The target is a dinitrogenase iron-molybdenum cofactor biosynthesis domain-containing protein from Sphingomonadaceae.

Target sequence: MSHSALSRPEPSARTALLVTHSHEGTVLCPFFSKCDGLLIIDPDNGSREFRAREDDTPDAMCDLILKTGVHRLVLGFIGGPAAQKLRAAGIDIRLGSGALAVDELVIGFDDLPAAWAHPDGACADQ

Starting minibinder sequence: MYRIKVTLKNYEGEEVSLDVSKPYTLKETVKNLAEEMIGTEYVEILVEEFEDGVLIAYVILKPINGKWKVVEERDYLN

In silico complex, binder last:
């Protein structure tokens, strides 16, 4: 496949969010180490998948995220080592507010503040 | 009802404010922020208290000498 002709031929819209379950439903979890797991939403077909956290370590959570194959991730606060690991894998990390519903975060992903607003280094390492 | 907003700098130095109210208290928020070991700078925590949709009090904390210190507070019901 000539990747240049389709330099970002269909950036997958599949978006992972770190979430917690509450009485009000599934909401963004602001803390990377405290989430219940990943909610994966594909806005192009409406599919939703939840993958529970099995281990509360940052490395296990990073591995869970990486296994999904997503390139779009919404979370709140994340430690530098975990953030760098995910960035090195080509994941676009956006910072979400718990005041927004998960669907709003996914739809508005491109307008969310980025962890690295201009990931120049990450592009160089792809 | 309480809202807790944390303002931090992202990895490019830009200020971002995130609402962390549910399900966390202020004490839990402070503890969890320290545990995440963010490689960025925390700027402030704003705690707002509402009753029937009306702001009735707020507290602003800033990190001073490695500790969260109240730098401003108001109580509109007094």
């Amino acid at each position: 496949m000539s990747h240049s002709a389709l330099s970002r031929p269909e950036p997958s819209a599949r978006t992972a969010l770190l979430v917690t379950h509450s009485h009000e439903g599934t909401v963004l979890c602001p803390f990377f180490s405290k989430c219940d797991g990943l909610l994966i939403i594909d806005p192009d077909n409406g599919s939703r998948e939840f993958r529970a956290r099995e281990d509360d370590t940052p490395d296990a959570m990073c591995d869970l995220i990486l296994k999904t194959g997503v390139h779009r991730l919404v979370l709140g606060f994340i430690g530098g080592p975990a953030a760098q690991k995910l960035r090195a894998a080509g994941i676009d990390i956006r910072l979400g507010s718990g005041a927004l519903a998960v669907d709003e975060l996914v739809i508005g992903f491109d307008d969310l503040p980025a962890a690295w607003a201009h990931p120049d280094g990450a592009c160089a390492d792809q | 009802m309480y809202r807790i907003k944390v303002t931090l700098k992202n990895y490019e130095g830009e200020e971002v404010s995130l609402d962390v109210s549910k399900p966390y208290t202020l004490k839990e928020t402070v503890k969890n922020l320290a545990e995440e070991m963010i490689g960025t700078e925390y700027v402030e925590i704003l705690v707002e208290e509402f009753e029937d949709g009306v702001l009735i009090a707020y507290v602003i904390l800033k990190p001073i000498n490695g500790k969260w210190k109240v730098v401003e507070e108001r109580d509109y019901l007094n």

All structures and binding effects described here are computed rather than measured.

Does the Leu33Phe mutation make the binder less sticky toward the target?

Prediction: Yes, far less sticky. Leu33, in the binder's first helix, rests against the target's Phe31 and Phe77. With phenylalanine there, no reliable bound arrangement emerges, perhaps because the space between these rings cannot take another. The starting design remains the parent sequence.

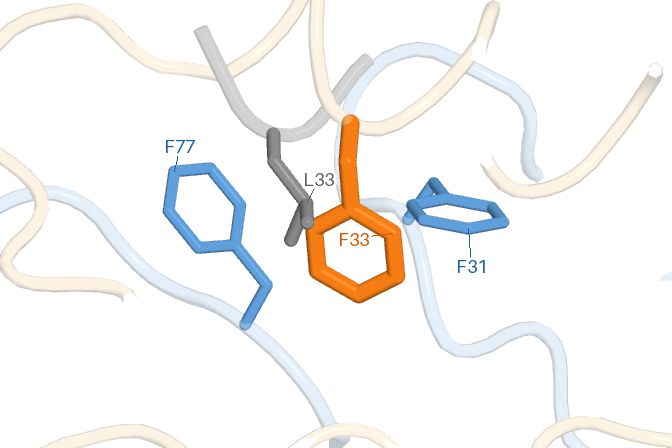
Leu33Phe beside target Phe31 and Phe77, with the old side chain gray, the new one orange and target residues blue. Throughout, dashed lines are the polar contacts of just the one model drawn; some don't hold up in repeat predictions, and the text doesn't count them.

What is the impact of Asp19Gln on binding strength?

Prediction: Binding strength increases. In the binder's second strand, either residue makes backbone hydrogen bonds with target Ser97 and Gly98 and touches Ala99. These unchanged contacts do not explain the gain, though shedding a negative charge may help. Elsewhere, binder Val20 reaches target Phe31, and binder Glu36 reaches Phe77 and Ile78. This mutant becomes the parent sequence.

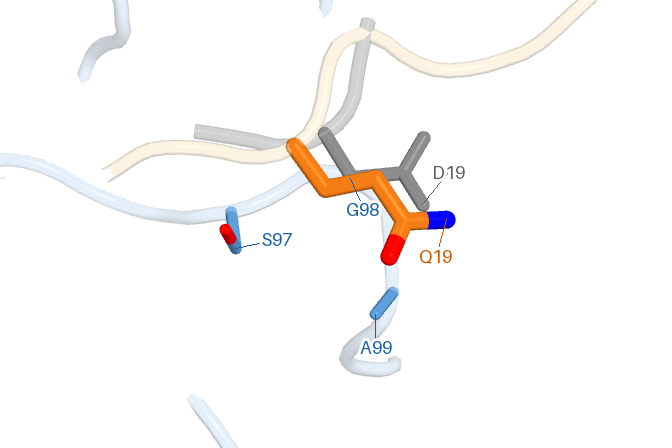
Asp19Gln with target Ser97, Gly98 and Ala99.

Does Tyr24Phe improve binding to the target?

Prediction: No, binding is neither better nor worse. The binder's loop residue Tyr24 lies against target Pro30 and Phe31. Phenylalanine keeps that packing and also touches Lys34, so the hydroxyl seems dispensable. The parent sequence keeps tyrosine.

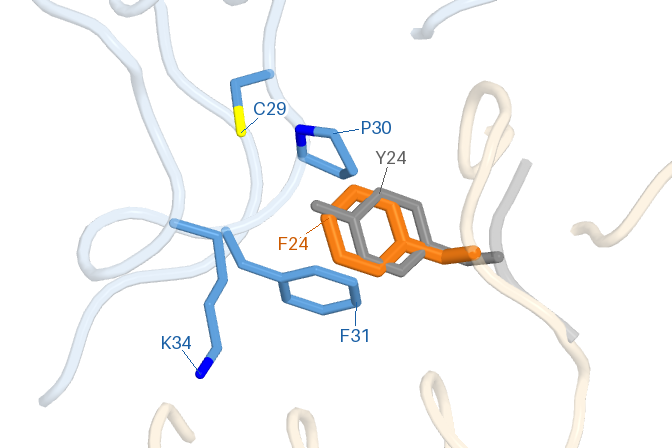
Tyr24Phe with target Cys29, Pro30, Phe31 and Lys34.

Is Gln19Ile harmful or helpful?

Prediction: Neither, apparently. Isoleucine loses the contact with target Ala99 but preserves the backbone hydrogen bonds to Ser97 and Gly98. Two quite different neutral side chains thus do equally well, which fits the idea that aspartate's charge is a liability. Gln19 stays.

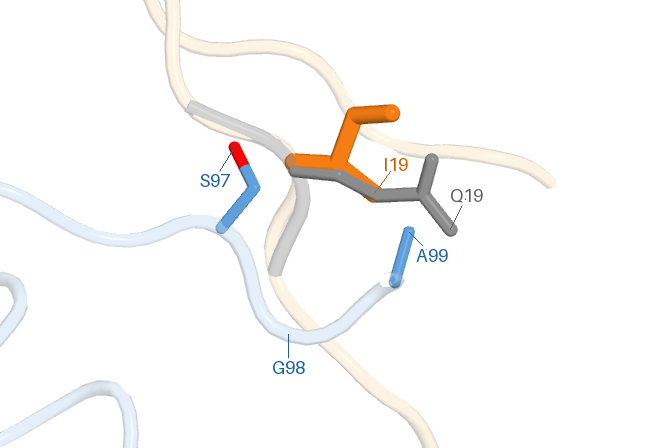
Gln19Ile with target Ser97, Gly98 and Ala99.

With Ser21Asn, does the binder become less sticky?

Prediction: No, it becomes much stickier. Ser21, in the loop after the binder's second strand, touches target Gly98, and asparagine adds a hydrogen bond to that glycine's backbone. The binder also shifts: its Met37 meets target Phe77 and its Glu36 bonds backbone to backbone with Gly79, while its Asn10 and Tyr11 lose their hold on target Ala114 and Ala115. The gain may owe more to this repositioning than to the new side-chain bond. Asn21 joins the parent sequence.

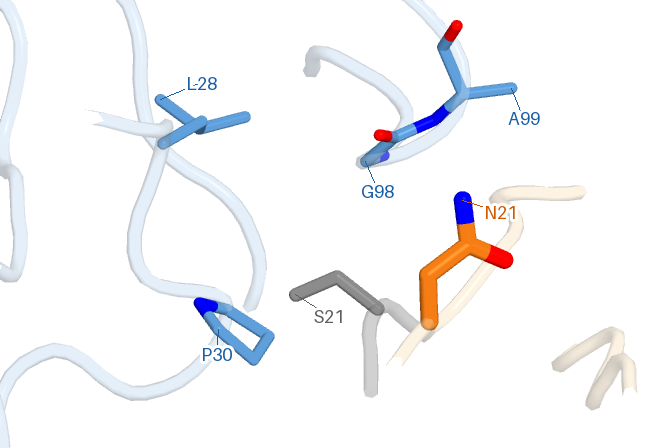
Ser21Asn with target Leu28, Pro30, Gly98 and Ala99.

How does Asn32Tyr affect binding strength?

Prediction: Binding strength is essentially unaffected. Asn32, in the binder's first helix, touches target Phe31, and the larger tyrosine reaches Lys34 as well. Binder Tyr42 also gains a hydrogen bond to the backbone of target Trp116. The added contacts bring no evident benefit, and Asn32 stays.

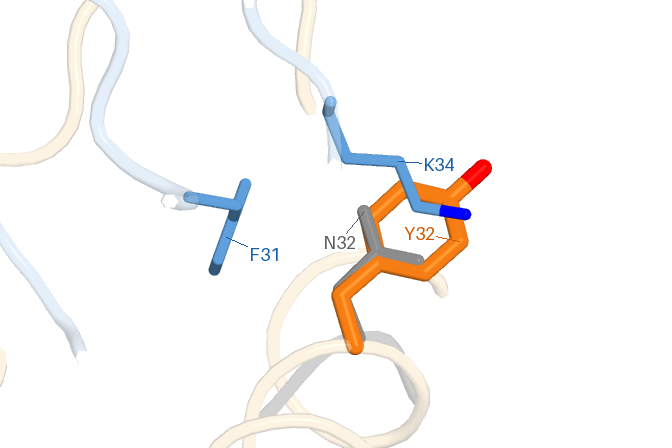
Asn32Tyr with target Phe31 and Lys34.

Does Leu18His represent an improvement in binding?

Prediction: No, a large regression. Leu18, on the binder's second strand, nestles among target Gly76, Phe77, Leu95, Gly96 and Ser97. Histidine touches the same residues, so the likely problem is chemical: a polar ring gives up water to enter a largely nonpolar site and finds no hydrogen bond in return. Leu18 is retained.

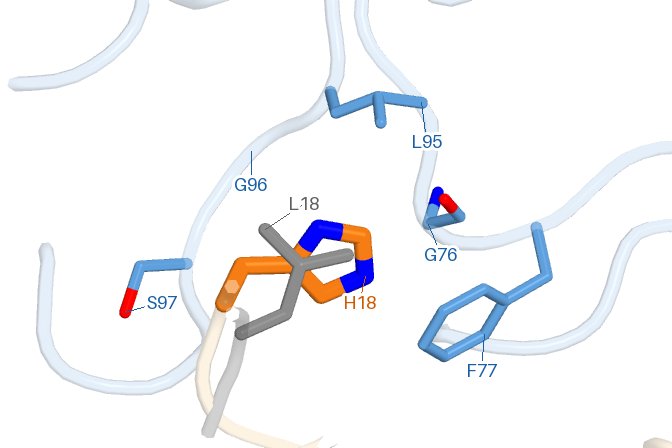
Leu18His with target Gly76, Phe77, Leu95, Gly96 and Ser97.

Is Thr40Ile harmful or helpful?

Prediction: Very harmful, apparently. The binder's loop residue Thr40 sits against target Gly79, whereas isoleucine only grazes Ile78. Binder Tyr42 also loses target Trp116, and binder Glu36 loses Ile78. A small, polar side chain may fit better against this stretch of target backbone. The parent sequence keeps Thr40.

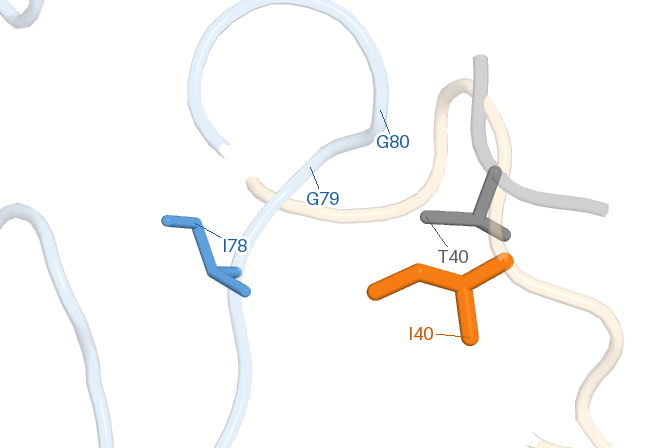
Thr40Ile with target Ile78, Gly79 and Gly80.

Does Val16Ile leave the binder less sticky?

Prediction: No, about equally sticky. At this position in the binder's second strand, both branched hydrophobic residues meet target Leu95 and Pro113. Nearby, binder Leu18 loses touch with target Gly76. The extra carbon seems to be tolerated without adding anything, and Val16 stays.

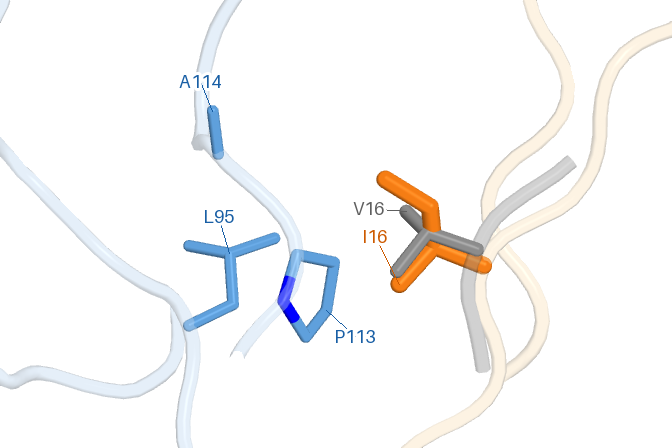
Val16Ile with target Leu95, Pro113 and Ala114.

What does Asn21Leu do to binding strength?

Prediction: Binding strength is about the same. Leucine gives up asparagine's hydrogen bond to target Gly98 and instead lies against both Gly98 and Ala99. That bond is therefore replaceable, and the advantage over serine may come from a larger side chain filling this spot. Asn21 is retained.

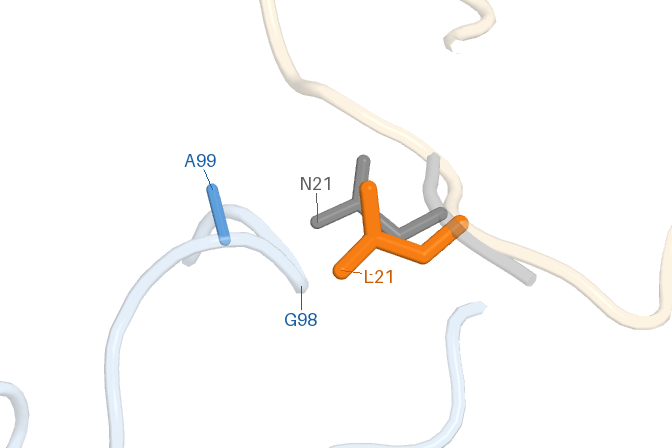
Asn21Leu with target Gly98 and Ala99.

Does Glu41Gly improve binding?

Prediction: Yes, an improvement. The binder's loop residue Glu41 touches and hydrogen-bonds to target His118, while glycine only brushes Trp116 and His118. Lost contacts do not explain a gain. Glycine may let the loop settle more comfortably, or removing the charge may outweigh losing the bond. Gly41 enters the parent sequence.

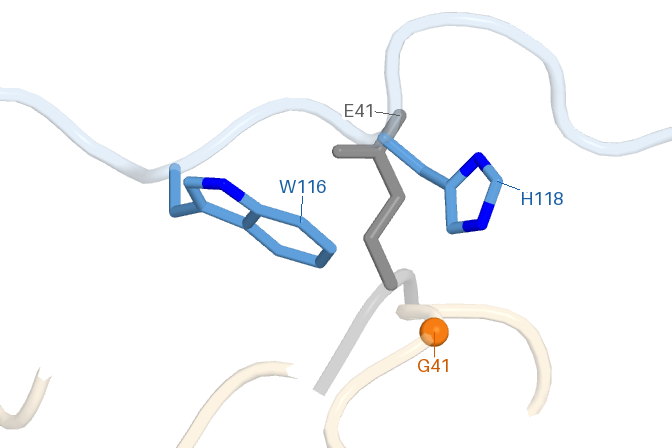
Glu41Gly with target Trp116 and His118.

Is Leu18Phe harmful or helpful?

Prediction: Strongly harmful, it appears. Phenylalanine keeps leucine's contacts with target Phe77 and Leu95 but loses Gly76 and Gly96, and neighboring binder Gln19 loses its backbone hydrogen bond to target Ser97. Taken with the histidine mutant, this suggests that the site fits leucine's shape and takes flat rings poorly, polar or not. Leu18 stays.

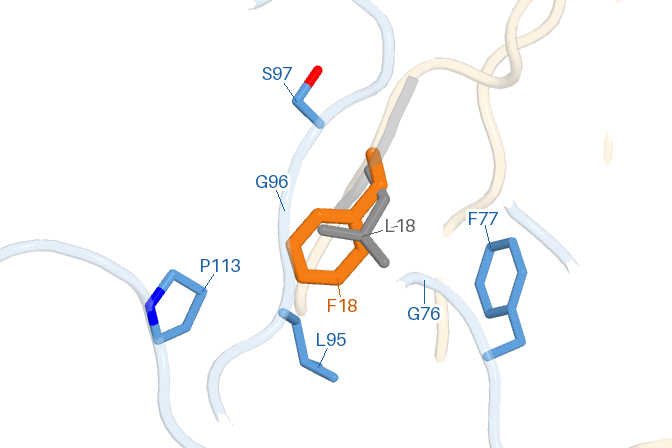
Leu18Phe with target Gly76, Phe77, Leu95, Gly96, Ser97 and Pro113.

With Thr40Trp, does the binder become less sticky?

Prediction: Yes, less sticky. Where threonine touches only target Gly79, tryptophan spreads over Ile78, Gly79, Gly80, Ala83 and Trp116 and hydrogen-bonds to the Ile78 backbone. However, binder Glu36 loses its hydrogen bond to the backbone of target Phe32. As with isoleucine, a larger, more hydrophobic residue seems to unsettle its neighbors, though the penalty is smaller here. Thr40 remains.

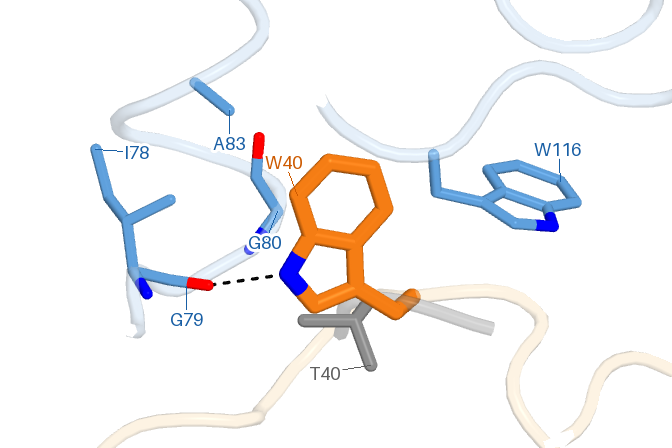
Thr40Trp with target Ile78, Gly79, Gly80, Ala83 and Trp116.

What is the impact of Leu8Met on binding strength?

Prediction: Binding strength is largely unaffected. Leu8, in the binder's first strand, leans on target Phe77, and methionine, similar in size and also hydrophobic, does the same. A salt bridge between binder Lys22 and target Glu24 appears without evident benefit. The parent sequence keeps Leu8.

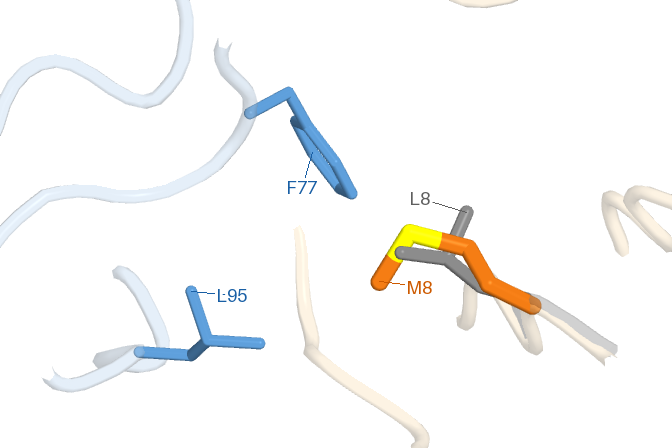
Leu8Met with target Phe77 and Leu95.

Is Met37Phe an improvement in binding?

Prediction: No, a severe regression. Met37, just past the binder's first helix, touches target Phe77. Phenylalanine reaches Ile78 too, but binder Glu36 loses its packing with target Phe32 and Phe77, and binder Leu18 loses Gly96. The rigid ring probably cannot adapt to the space as methionine does. Met37 stays.

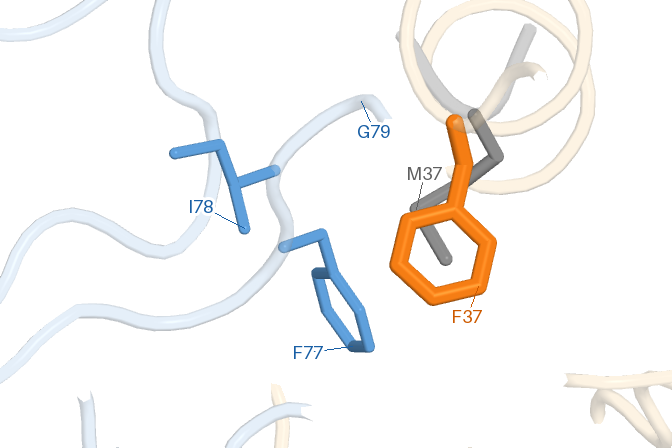
Met37Phe with target Phe77, Ile78 and Gly79.

Is Leu8Ala harmful or helpful?

Prediction: Markedly harmful, apparently. Unlike leucine, alanine makes no lasting contact with the target, and binder Val20 also loses target Phe77. Since methionine is tolerated, this position seems to need a hydrophobic side chain long enough to reach that ring. Leu8 is retained.

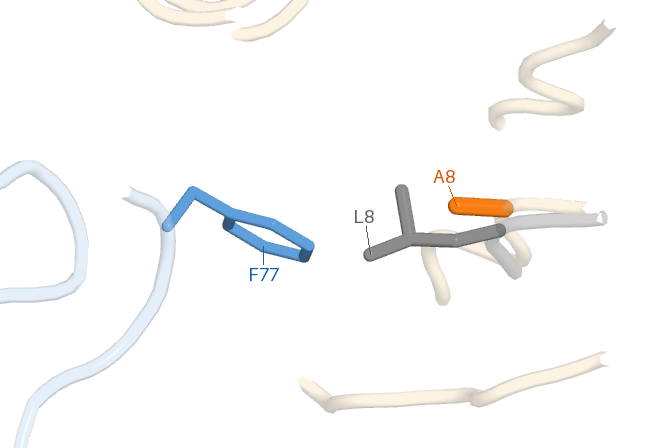
Leu8Ala with target Phe77.

Does Met37Gly make the binder less sticky?

Prediction: Yes, much less sticky. Glycine has no side chain to lay against target Phe77, and the binder's loop rearranges: Gly37 takes over Ile38's backbone hydrogen bond to target Gly80, Ile38 moves onto Phe77, and Thr40 leaves target Gly79. With phenylalanine also disfavored, the position seems to need both bulk and flexibility. Met37 remains.

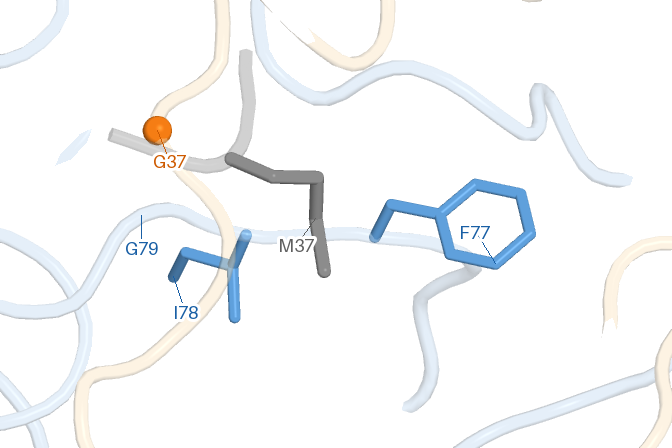
Met37Gly with target Phe77, Ile78 and Gly79.

How does Tyr42Lys affect binding strength?

Prediction: Binding strength decreases sharply. The binder's loop residue Tyr42 rests against target Trp116, whereas lysine finds no stable partner on the target. Binder Glu36 also slips off target Phe77 and Ile78. The aromatic pairing probably helps anchor this loop. The parent sequence keeps Tyr42.

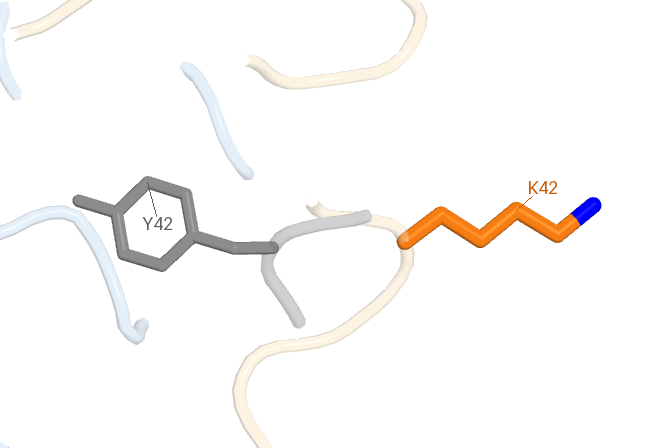
Tyr42Lys, with the old binder laid onto the new pose and no target residue close enough to be drawn.

Does Thr29Leu improve binding to the target?

Prediction: No, binding is neither better nor worse. Thr29, in the binder's first helix, only skims target Phe31, and leucine makes fuller contact. Binder Glu36 also gains Phe31 but loses its hydrogen bond to the backbone of target Phe32, so the changes may cancel. Thr29 stays.

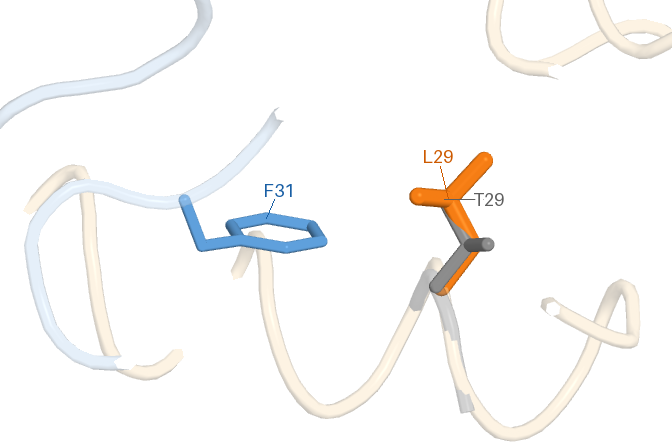
Thr29Leu with target Phe31.

The best design overall carries Asp19Gln+Ser21Asn+Glu41Gly. It is predicted to bind far better than the starting design, with a confidently modelled interface.

Final minibinder sequence: MYRIKVTLKNYEGEEVSLQVNKPYTLKETVKNLAEEMIGTGYVEILVEEFEDGVLIAYVILKPINGKWKVVEERDYLN

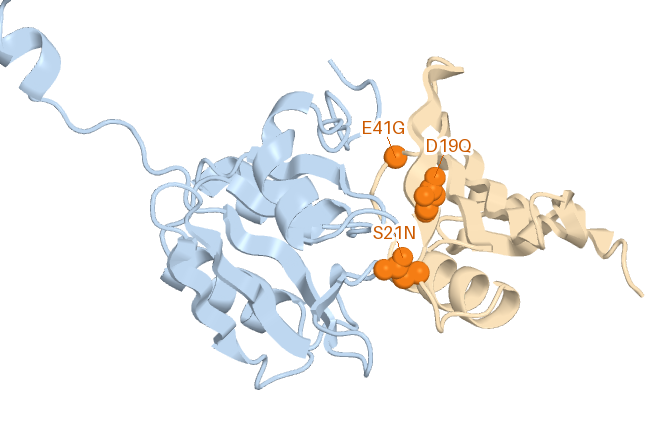
The whole final complex, with the target pale blue, the binder pale orange and the mutated side chains as orange spheres.

What does this target want from a binder?

The predictions favor a close, nonaromatic, hydrophobic fit around target Phe77, which binder Val6, Leu8, Leu18, Val20, Leu33 and Met37 surround. On the binder, they favor leucine at 18 and 33, leucine or methionine at 8, and methionine at 37. Rings at 18, 33 or 37 are best avoided, as is trimming 8 or 37.

Along target Ser97 to Ala99, they favor backbone hydrogen bonds from a neutral binder residue 19, with asparagine or leucine rather than serine at 21. Near target Gly79 and Trp116, they favor a binder loop with small, polar Thr40, Gly41 rather than glutamate, and aromatic Tyr42 rather than lysine. Binder Glu36, itself never mutated, hydrogen-bonds to target Phe32, Ser33 and Gly79, and many disfavored mutants disturb its contacts.

Binder positions 16, 24, 29 and 32 tolerate the substitutions tried, with no predicted gain. Throughout, the predictions favor side chains that fit without displacing their neighbors over those that simply touch more of the target.